A tyrosine on one of the target's helices is the landmark of this binding site, where hydrophobic side chains lie alongside charged ones. The target is a DUF1330 domain-containing protein from a Leptospiraceae bacterium, and the binder is a 94-residue minibinder.

Target sequence: MFMLYILVKLRIHADRLSEFEEYEERALSILRKHGGNLLYRLRPAREARTNNAHGFLDAEQNTEMITEIHLLHFPDYDSFQRYGQCPEKERLQAERDLIIAHTDIQLCNALQRPPF

Starting binder: DEEYLLPYELETKNPKPFTPEDAEEVRKKKKKFDKKFKSLPDADVNIEVFLSGPKITVQIFAKAKSPEKKKLLEEKLKEFEKVLKEFEEEKKKR

Predicted starting complex, target first:
Amino acid sequence: MFMLYILVKLRIHADRLSEFEEYEERALSILRKHGGNLLYRLRPAREARTNNAHGFLDAEQNTEMITEIHLLHFPDYDSFQRYGQCPEKERLQAERDLIIAHTDIQLCNALQRPPF
Amino acid sequence: DEEYLLPYELETKNPKPFTPEDAEEVRKKKKKFDKKFKSLPDADVNIEVFLSGPKITVQIFAKAKSPEKKKLLEEKLKEFEKVLKEFEEEKKKR
Repeated sequence: MFMLYILVKLRIHADRLSEFEEYEERALSILRKHGGNLLYRLRPAREARTNNAHGFLDAEQNTEMITEIHLLHFPDYDSFQRYGQCPEKERLQAERDLIIAHTDIQLCNALQRPPF
Repeated sequence: DEEYLLPYELETKNPKPFTPEDAEEVRKKKKKFDKKFKSLPDADVNIEVFLSGPKITVQIFAKAKSPEKKKLLEEKLKEFEKVLKEFEEEKKKR
């Protein structure tokens, strides 16, 4: 059985972050019902500066958009398909459109390195 | 097994970007095709529709278990692609 990893890049309206958190809780509940898991929820670090300051300025908090990167996992393609066609997920789409400005999804394989 | 990722970006010509209502229209069209894809034996299709700035992105993940099923799947995907292009042309006129 072949596991699926799905890399999702989101651009979220910065003034709707509280709505995103509520939406995400419900979306994750639906994801889990169909065997999916959110393995990582990440925000890109800013470009690091090389000076002695902590070098980490959050310029994205001063923009209209916040970027998040999510890694999802499903045990097989059938689970991913059931999730994608789930009526509960479909009912969230209109709300999602108001909260999330851009979405990129990439289906990924896990690389296995043979022993050298 | 054959896997497809068929990204489509629908874009209006100036001046009006796509709206959430436009994305819902595309989702209604997708829903009709979901039923058609479910009737295909041994073919798995997932279609995701997102409003992405002034564009509508349609990402299709499809898998067929044989060359015969792949051909049937491709024929249905071409029908869906035609529906998307007609939608885009219709919205360019507003």

Every structure and binding outcome here is a computational prediction, not a measurement.

At the start, the binder's second and third strands meet target residues including Tyr77, Phe80 and Ile105, while its first helix faces the target's Glu90 and Asp97. Each variant mutates the baseline, the best binder so far. Below, residues numbered 77 or higher always belong to the target.

## Variant 1

Should I expect arginine 27 to leucine, with valine 45 to isoleucine, to leave binding intact or change it?

Result: Change it, much for the worse, the prediction says. In the binder's first helix, Arg27 rests against Gln93 and forms a salt bridge with Asp97; in its second strand, Val45 makes backbone hydrogen bonds to Gln81 and Gln85. The variant cannot be placed reliably on the target. Leucine's lack of charge is a plausible cause, but neither mutation is tested alone.

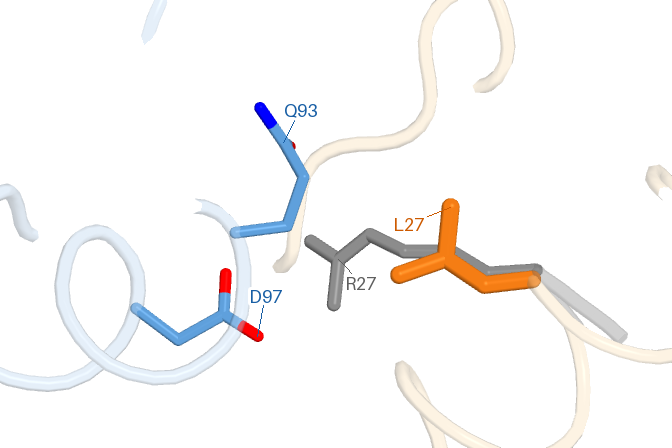
Arginine 27 to leucine, overlaid on the earlier pose, with the old side chain gray, the new one orange, and target Gln93 and Asp97 blue. Only one of the repeated predictions is pictured each time, with dashes for its possible hydrogen bonds; the text follows the consensus of the predictions, so the two can differ.

## Variant 2

I need a binder at least as good as the baseline. Does asparagine 46 to valine clear that bar?

Result: Yes, it matches it in predicted binding, though the baseline stays. This second-strand position gives up a hydrogen bond to the backbone of Phe80, and valine's packing against Phe80 and Gln81 may compensate.

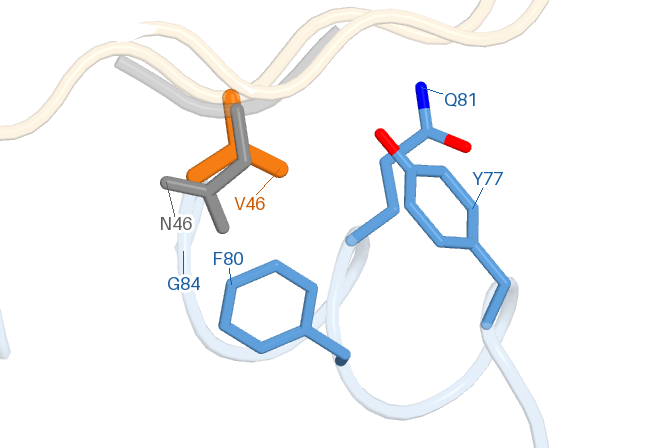
Asparagine 46 to valine, with target Tyr77, Phe80, Gln81 and Gly84.

## Variant 3

Is binding lower or higher after leucine 51 to valine and phenylalanine 61 to tryptophan?

Result: Far lower, as modelled. In the baseline, Leu51 touches Asp97, and the third strand's Phe61 nestles among Phe80, Ile105 and Leu107. No dependable arrangement emerges for the variant. Tryptophan may be too bulky for that hydrophobic patch, although valine could share the blame.

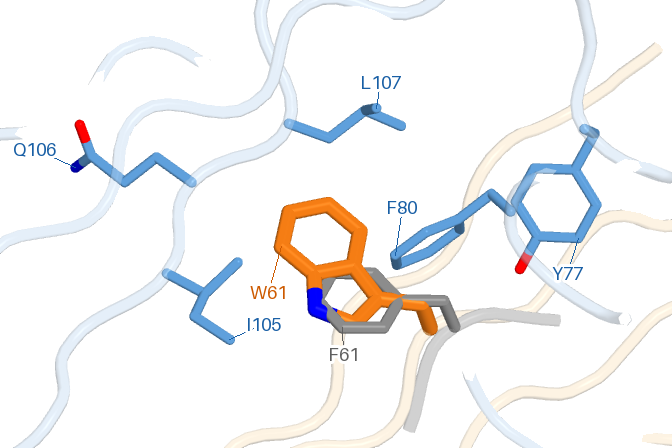
Phenylalanine 61 to tryptophan, with target Tyr77, Phe80, Ile105 and Leu107.

## Variant 4

Would aspartate 44 to lysine, with lysine 63 to leucine, be a step backward?

Result: No, a predicted step forward, and both mutations are kept. On the second strand, Asp44 puts a negative charge near the target's Asp78, whereas lysine forms a salt bridge there and still lies against Tyr77 and Gln81. Leu63 keeps the third strand's contact with Tyr77, now through a wholly nonpolar side chain. Either change could explain the gain.

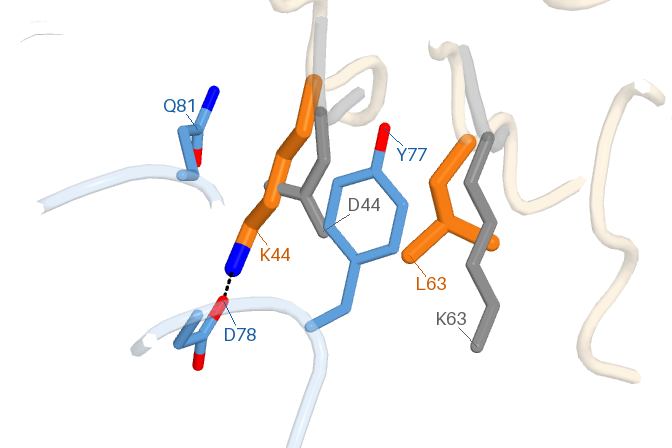
Aspartate 44 to lysine and lysine 63 to leucine, with target Tyr77, Asp78 and Gln81.

## Variant 5

With leucine 51 to glycine, is binding tightened or loosened?

Result: Seemingly neither, in the model. Leucine's packing against Asp97 gives way to a backbone hydrogen bond with the same residue, so this second-strand side chain appears dispensable. The baseline is unchanged.

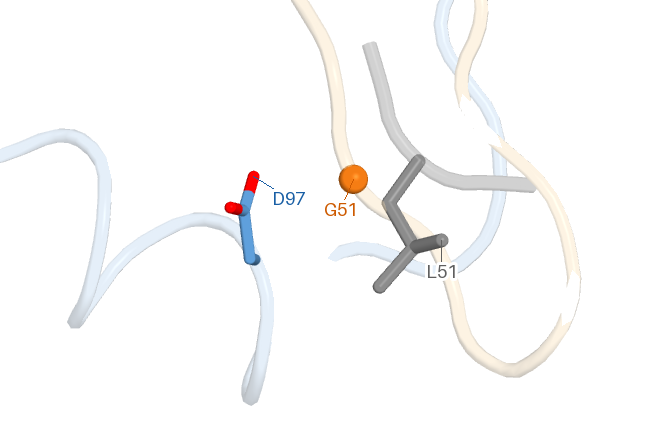
Leucine 51 to glycine, with target Asp97.

## Variant 6

Should I expect tyrosine 4 to aspartate to leave binding intact or change it?

Result: Leave it intact, by prediction. Neither side chain makes lasting contact with the target from this first-strand position, which probably explains the tolerance. The mutation is not kept.

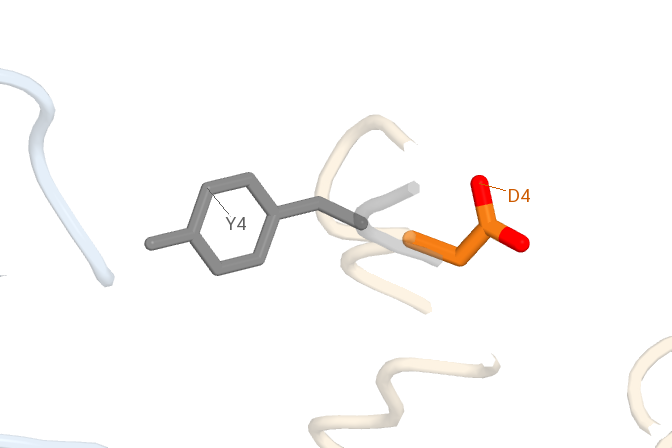
Tyrosine 4 to aspartate, with the old binder overlaid on the new pose and no target residue near enough to draw.

## Variant 7

Is glutamine 59 to proline at least as good as the baseline?

Result: Yes, its predicted binding surpasses it, and proline is carried forward. Glutamine touches Ile105 and hydrogen-bonds to its backbone, while proline has no consistent target contact in this variant. Elsewhere, Tyr77 gains packing from the binder's Leu5 and backbone hydrogen bonds from Lys44 and Asn46. Proline may subtly reshape the third strand, but its own contacts do not explain the gain.

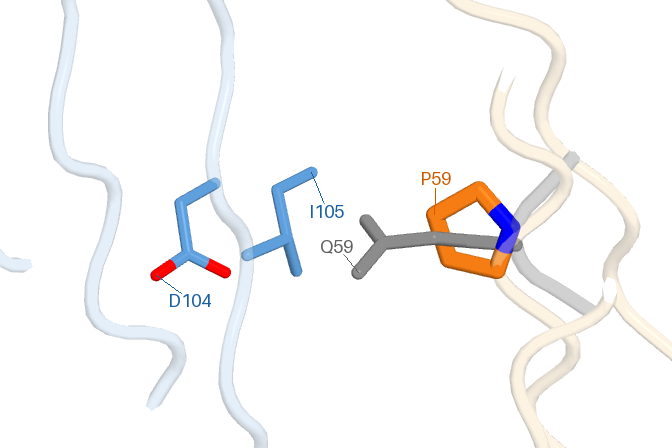
Glutamine 59 to proline, with target Asp104 and Ile105.

## Variant 8

Is binding lower or higher after glutamate 48 to aspartate and phenylalanine 50 to serine?

Result: Much lower, as computed. On the second strand, aspartate preserves the salt bridge to Lys89. Phe50, however, lies against Arg96, Thr103 and Ile105, and little serine only grazes Arg96, Asp97 and Thr103. Losing the ring is the likelier cause, though it is not isolated.

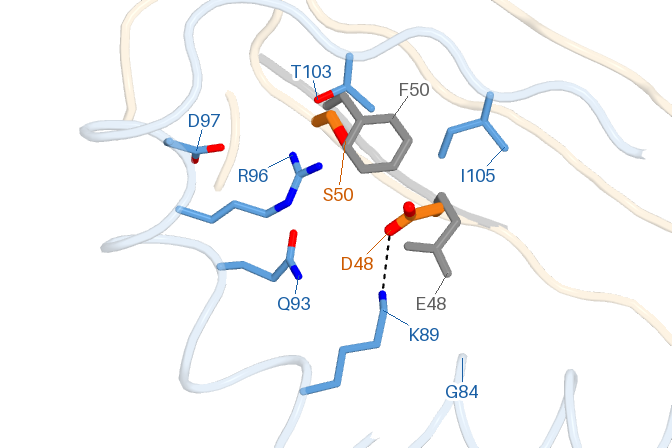
Phenylalanine 50 to serine and glutamate 48 to aspartate, with target Lys89, Arg96, Thr103 and Ile105.

## Variant 9

Would lysine 44 to tryptophan, with glutamate 48 to lysine, be a step backward?

Result: No, the prediction is more like standing still, and neither is kept. Both positions lose their salt bridges. Yet Trp44 leans on Tyr77 and hydrogen-bonds to Asp78, while Lys48 lies along Phe80 and Ile105 despite the nearby positive charge of Lys89. The new contacts may offset the lost charge pairs.

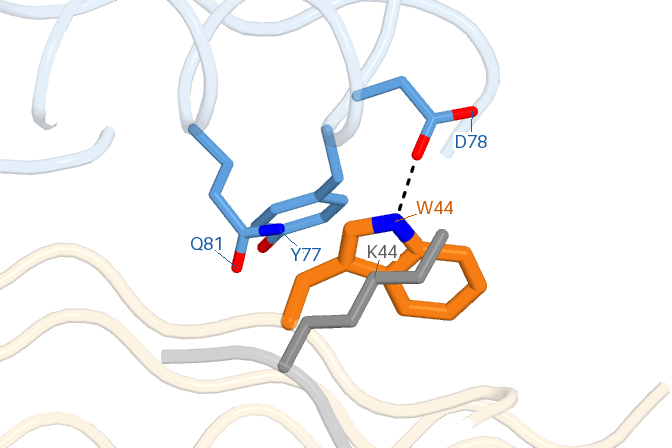
Lysine 44 to tryptophan, with target Tyr77, Asp78 and Gln81.

## Variant 10

With glutamate 24 to isoleucine and alanine 62 to threonine, is binding tightened or loosened?

Result: Greatly loosened, by the look of the model. Isoleucine removes a negative charge from the first helix near Asp97, which might seem helpful. But neither new residue holds a target contact, and Tyr77 loses both the light touch of Ala62 and its packing with Leu5. These small differences do not readily explain so large a drop.

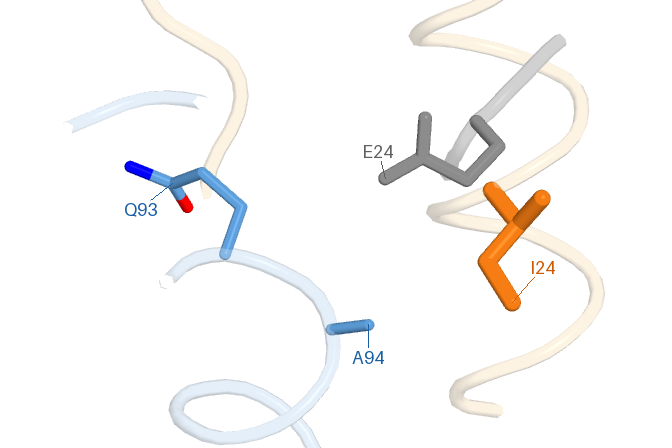
Glutamate 24 to isoleucine, with target Gln93 and Ala94.

## Variant 11

Should I expect proline 20 to valine, with serine 52 to asparagine, to leave binding intact or change it?

Result: A change for the better is predicted, and both join the baseline. In the first helix, proline touches only Asp97, while valine also reaches the nonpolar Ala94 and Leu98. On the second strand, Asn52 retains the contact with His102 and adds a hydrogen bond to the backbone of Thr103. Either addition may help.

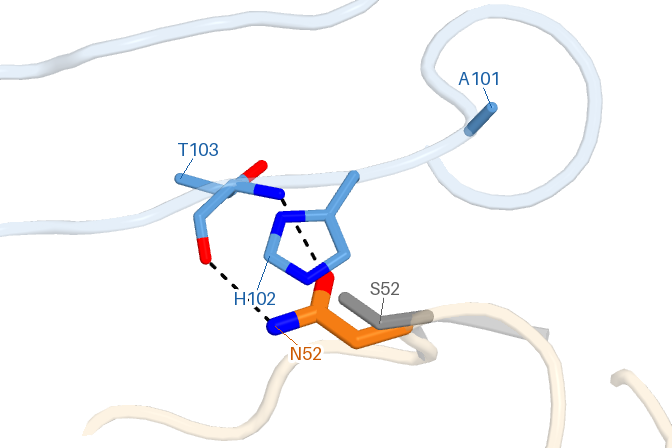
Serine 52 to asparagine, with target Ala101, His102 and Thr103.

## Variant 12

Does glutamate 48 to methionine, with leucine 51 to alanine, clear the bar set by the baseline?

Result: No, its predicted binding falls short. Methionine lies against Phe80 and Ile105 but cannot form the salt bridge to Lys89. Ala51 still meets Asp97, while Val20 loses Ala94. Since variant 9 tolerates losing that bridge and variant 5 tolerates losing leucine, the cost may come from the combination.

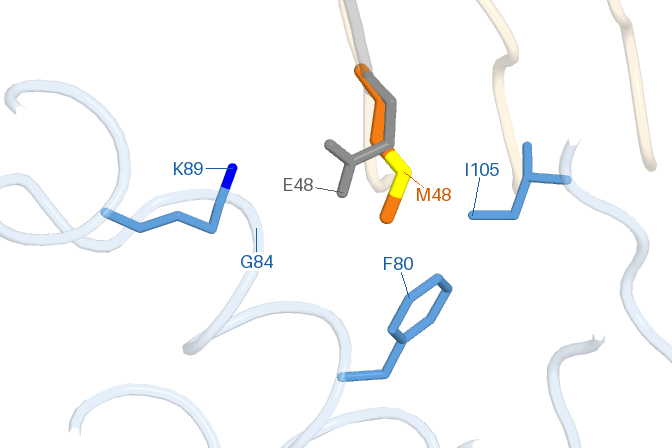
Glutamate 48 to methionine, with target Phe80, Lys89 and Ile105.

## Variant 13

Is binding lower or higher after aspartate 34 to proline and lysine 44 to valine?

Result: Far lower, the prediction says, with no trustworthy placement on the target. Valine cannot reproduce the salt bridge from Lys44 to Asp78. Asp34 sits against Gln85, and proline, lacking a backbone amide hydrogen, may disrupt the first helix there. The two effects cannot be separated.

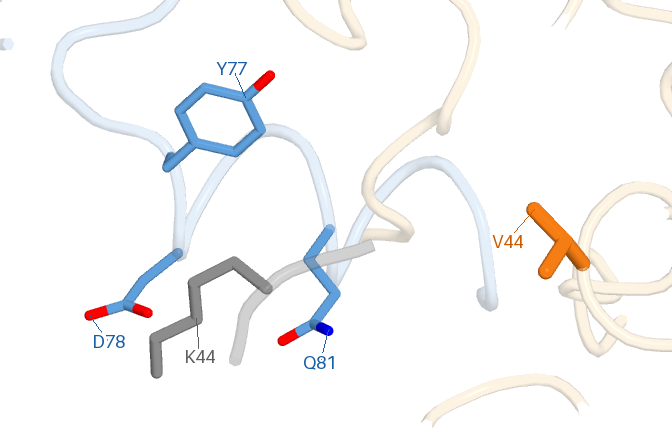
Lysine 44 to valine, overlaid on the earlier pose, with target Tyr77, Asp78 and Gln81.

## Variant 14

Would asparagine 46 to phenylalanine, with phenylalanine 50 to tyrosine, be a step backward?

Result: No, modelled binding stands still, as does the baseline. Tyr50 covers the same Arg96, Thr103 and Ile105, suggesting that either ring suits this surface. Phe46 trades the hydrogen bond to Phe80 for broader packing across Phe80, Gly84 and Ile105.

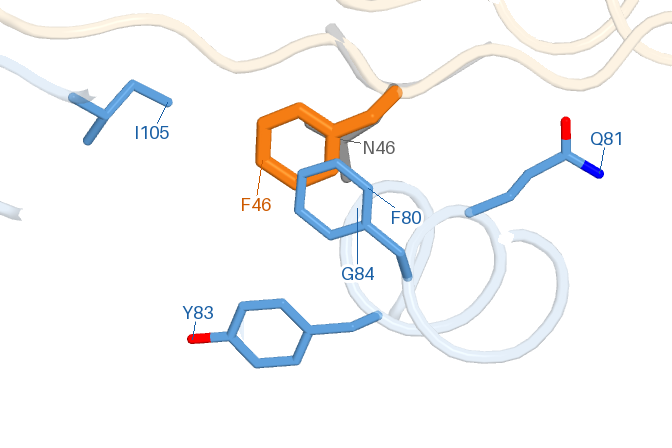
Asparagine 46 to phenylalanine, with target Phe80, Gly84 and Ile105.

## Variant 15

With asparagine 46 to glycine, is binding tightened or loosened?

Result: Seemingly neither, as computed, so asparagine stays. Glycine loses the hydrogen bond to Phe80 and scarcely brushes that residue. With valine and phenylalanine also tolerated, this side chain seems to contribute little.

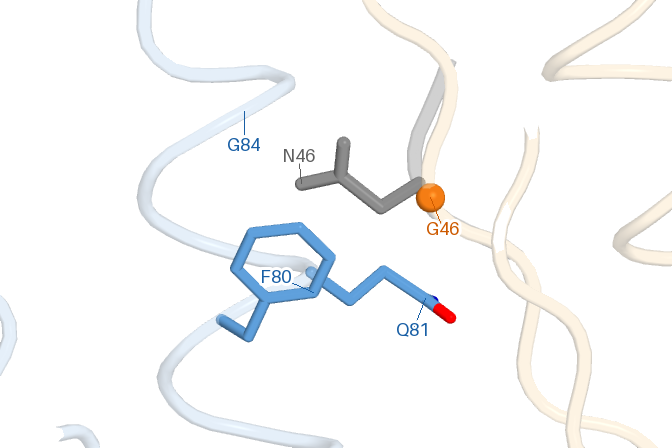
Asparagine 46 to glycine, with target Phe80, Gln81 and Gly84.

## Variant 16

Should I expect lysine 30 to arginine, with valine 49 to isoleucine, to leave binding intact or change it?

Result: Leave it intact, in the prediction, and neither is kept. From the first helix, Lys30 pairs with Glu90 and hydrogen-bonds to the backbone of Gly84. Arginine merely skims Gly84, so those bonds appear dispensable. Ile49, like valine, hardly reaches Gln93.

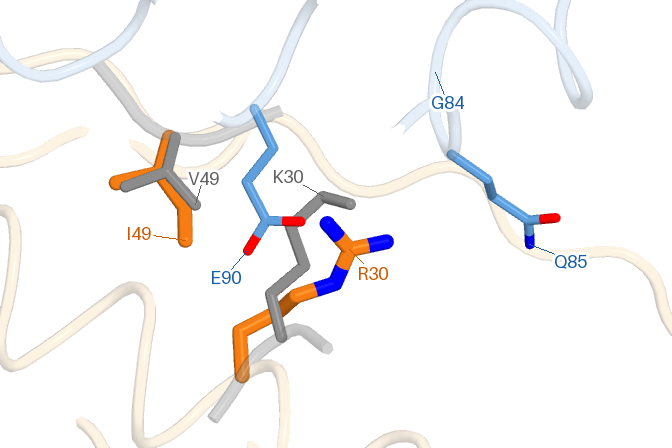
Lysine 30 to arginine and valine 49 to isoleucine, with target Gly84, Gln85 and Glu90.

## Variant 17

I need to match the baseline or beat it. Does alanine 43 to histidine, with phenylalanine 50 to glycine, manage that?

Result: No, it is predicted to fall far short. Glycine abandons the packing against Arg96, Thr103 and Ile105, histidine loses alanine's faint contact with Gln81, and the binder shifts on the target. As in variant 8, the missing ring is the main suspect.

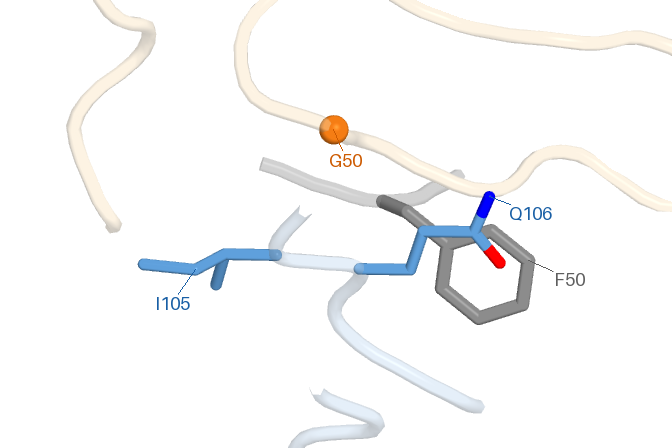
Phenylalanine 50 to glycine, with the old binder overlaid on the new pose, beside target Ile105 and Gln106.

## Variant 18

Is binding lower or higher after aspartate 34 to glutamate?

Result: Higher, as modelled, and glutamate is kept. Aspartate presses on Gln85 close to the negative Glu90. The longer glutamate only grazes Gln85 and may carry its charge clear of Glu90. The binder also gains a backbone hydrogen bond from Asn46 to Tyr77 and packing between Leu63 and the target's Phe2, so the benefit could be partly indirect.

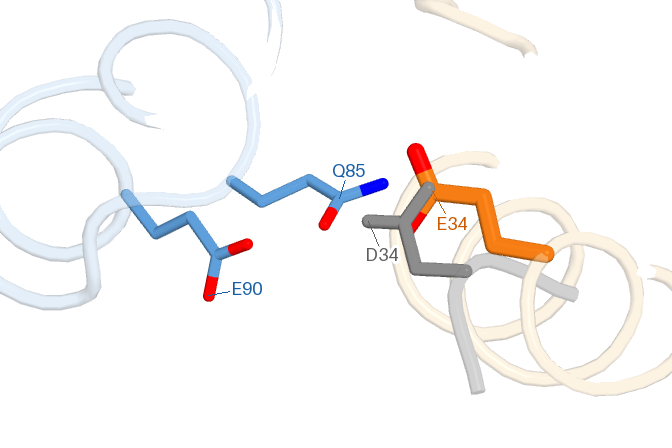
Aspartate 34 to glutamate, with target Gln85 and Glu90.

## What the target wants

Variant 18 is the best design overall, with predicted binding far better than the start. It carries proline 20 to valine, aspartate 34 to glutamate, aspartate 44 to lysine, serine 52 to asparagine, glutamine 59 to proline and lysine 63 to leucine.

Final binder: DEEYLLPYELETKNPKPFTVEDAEEVRKKKKKFEKKFKSLPDAKVNIEVFLNGPKITVPIFALAKSPEKKKLLEEKLKEFEKVLKEFEEEKKKR

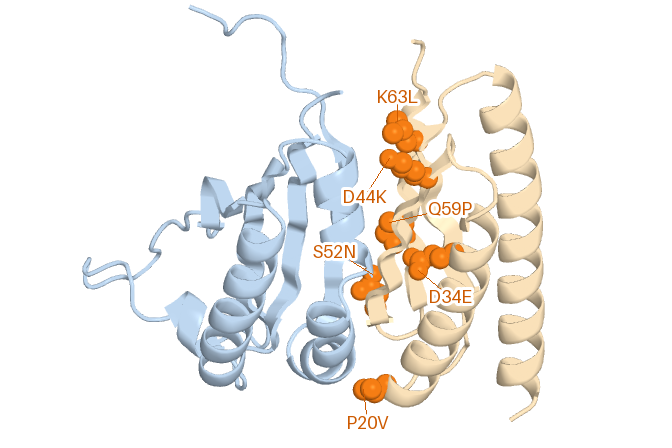
The final complex, with the target pale blue, the binder pale orange and side chains that differ from the start as orange spheres.

The predictions favor an aromatic center on the binder's strands: phenylalanine or tyrosine at position 50 against the target's Arg96, Thr103 and Ile105, and Phe61 against Phe80, Ile105 and Leu107. Around it, they favor nonpolar Leu5 and Leu63 beside Tyr77, Val20 beside Ala94 and Leu98, and Asn52 bonded to the backbone of Thr103. Only Pro59, which ends up against Ile105, and Glu34 show predicted gains as single mutations.

The favored design also pairs charges: the binder's Arg27, Lys31, Lys44 and Glu48 meet the target's Asp97, Glu90, Asp78 and Lys89, respectively. The last two pairs seem replaceable when other contacts compensate, and binder positions 4, 46 and 51 each tolerate a very different side chain.

The predictions argue against removing the ring at position 50. More tentatively, since each appears in just one paired change, they discourage tryptophan at 61, leucine at 27, proline at 34, and isoleucine at 24 together with threonine at 62.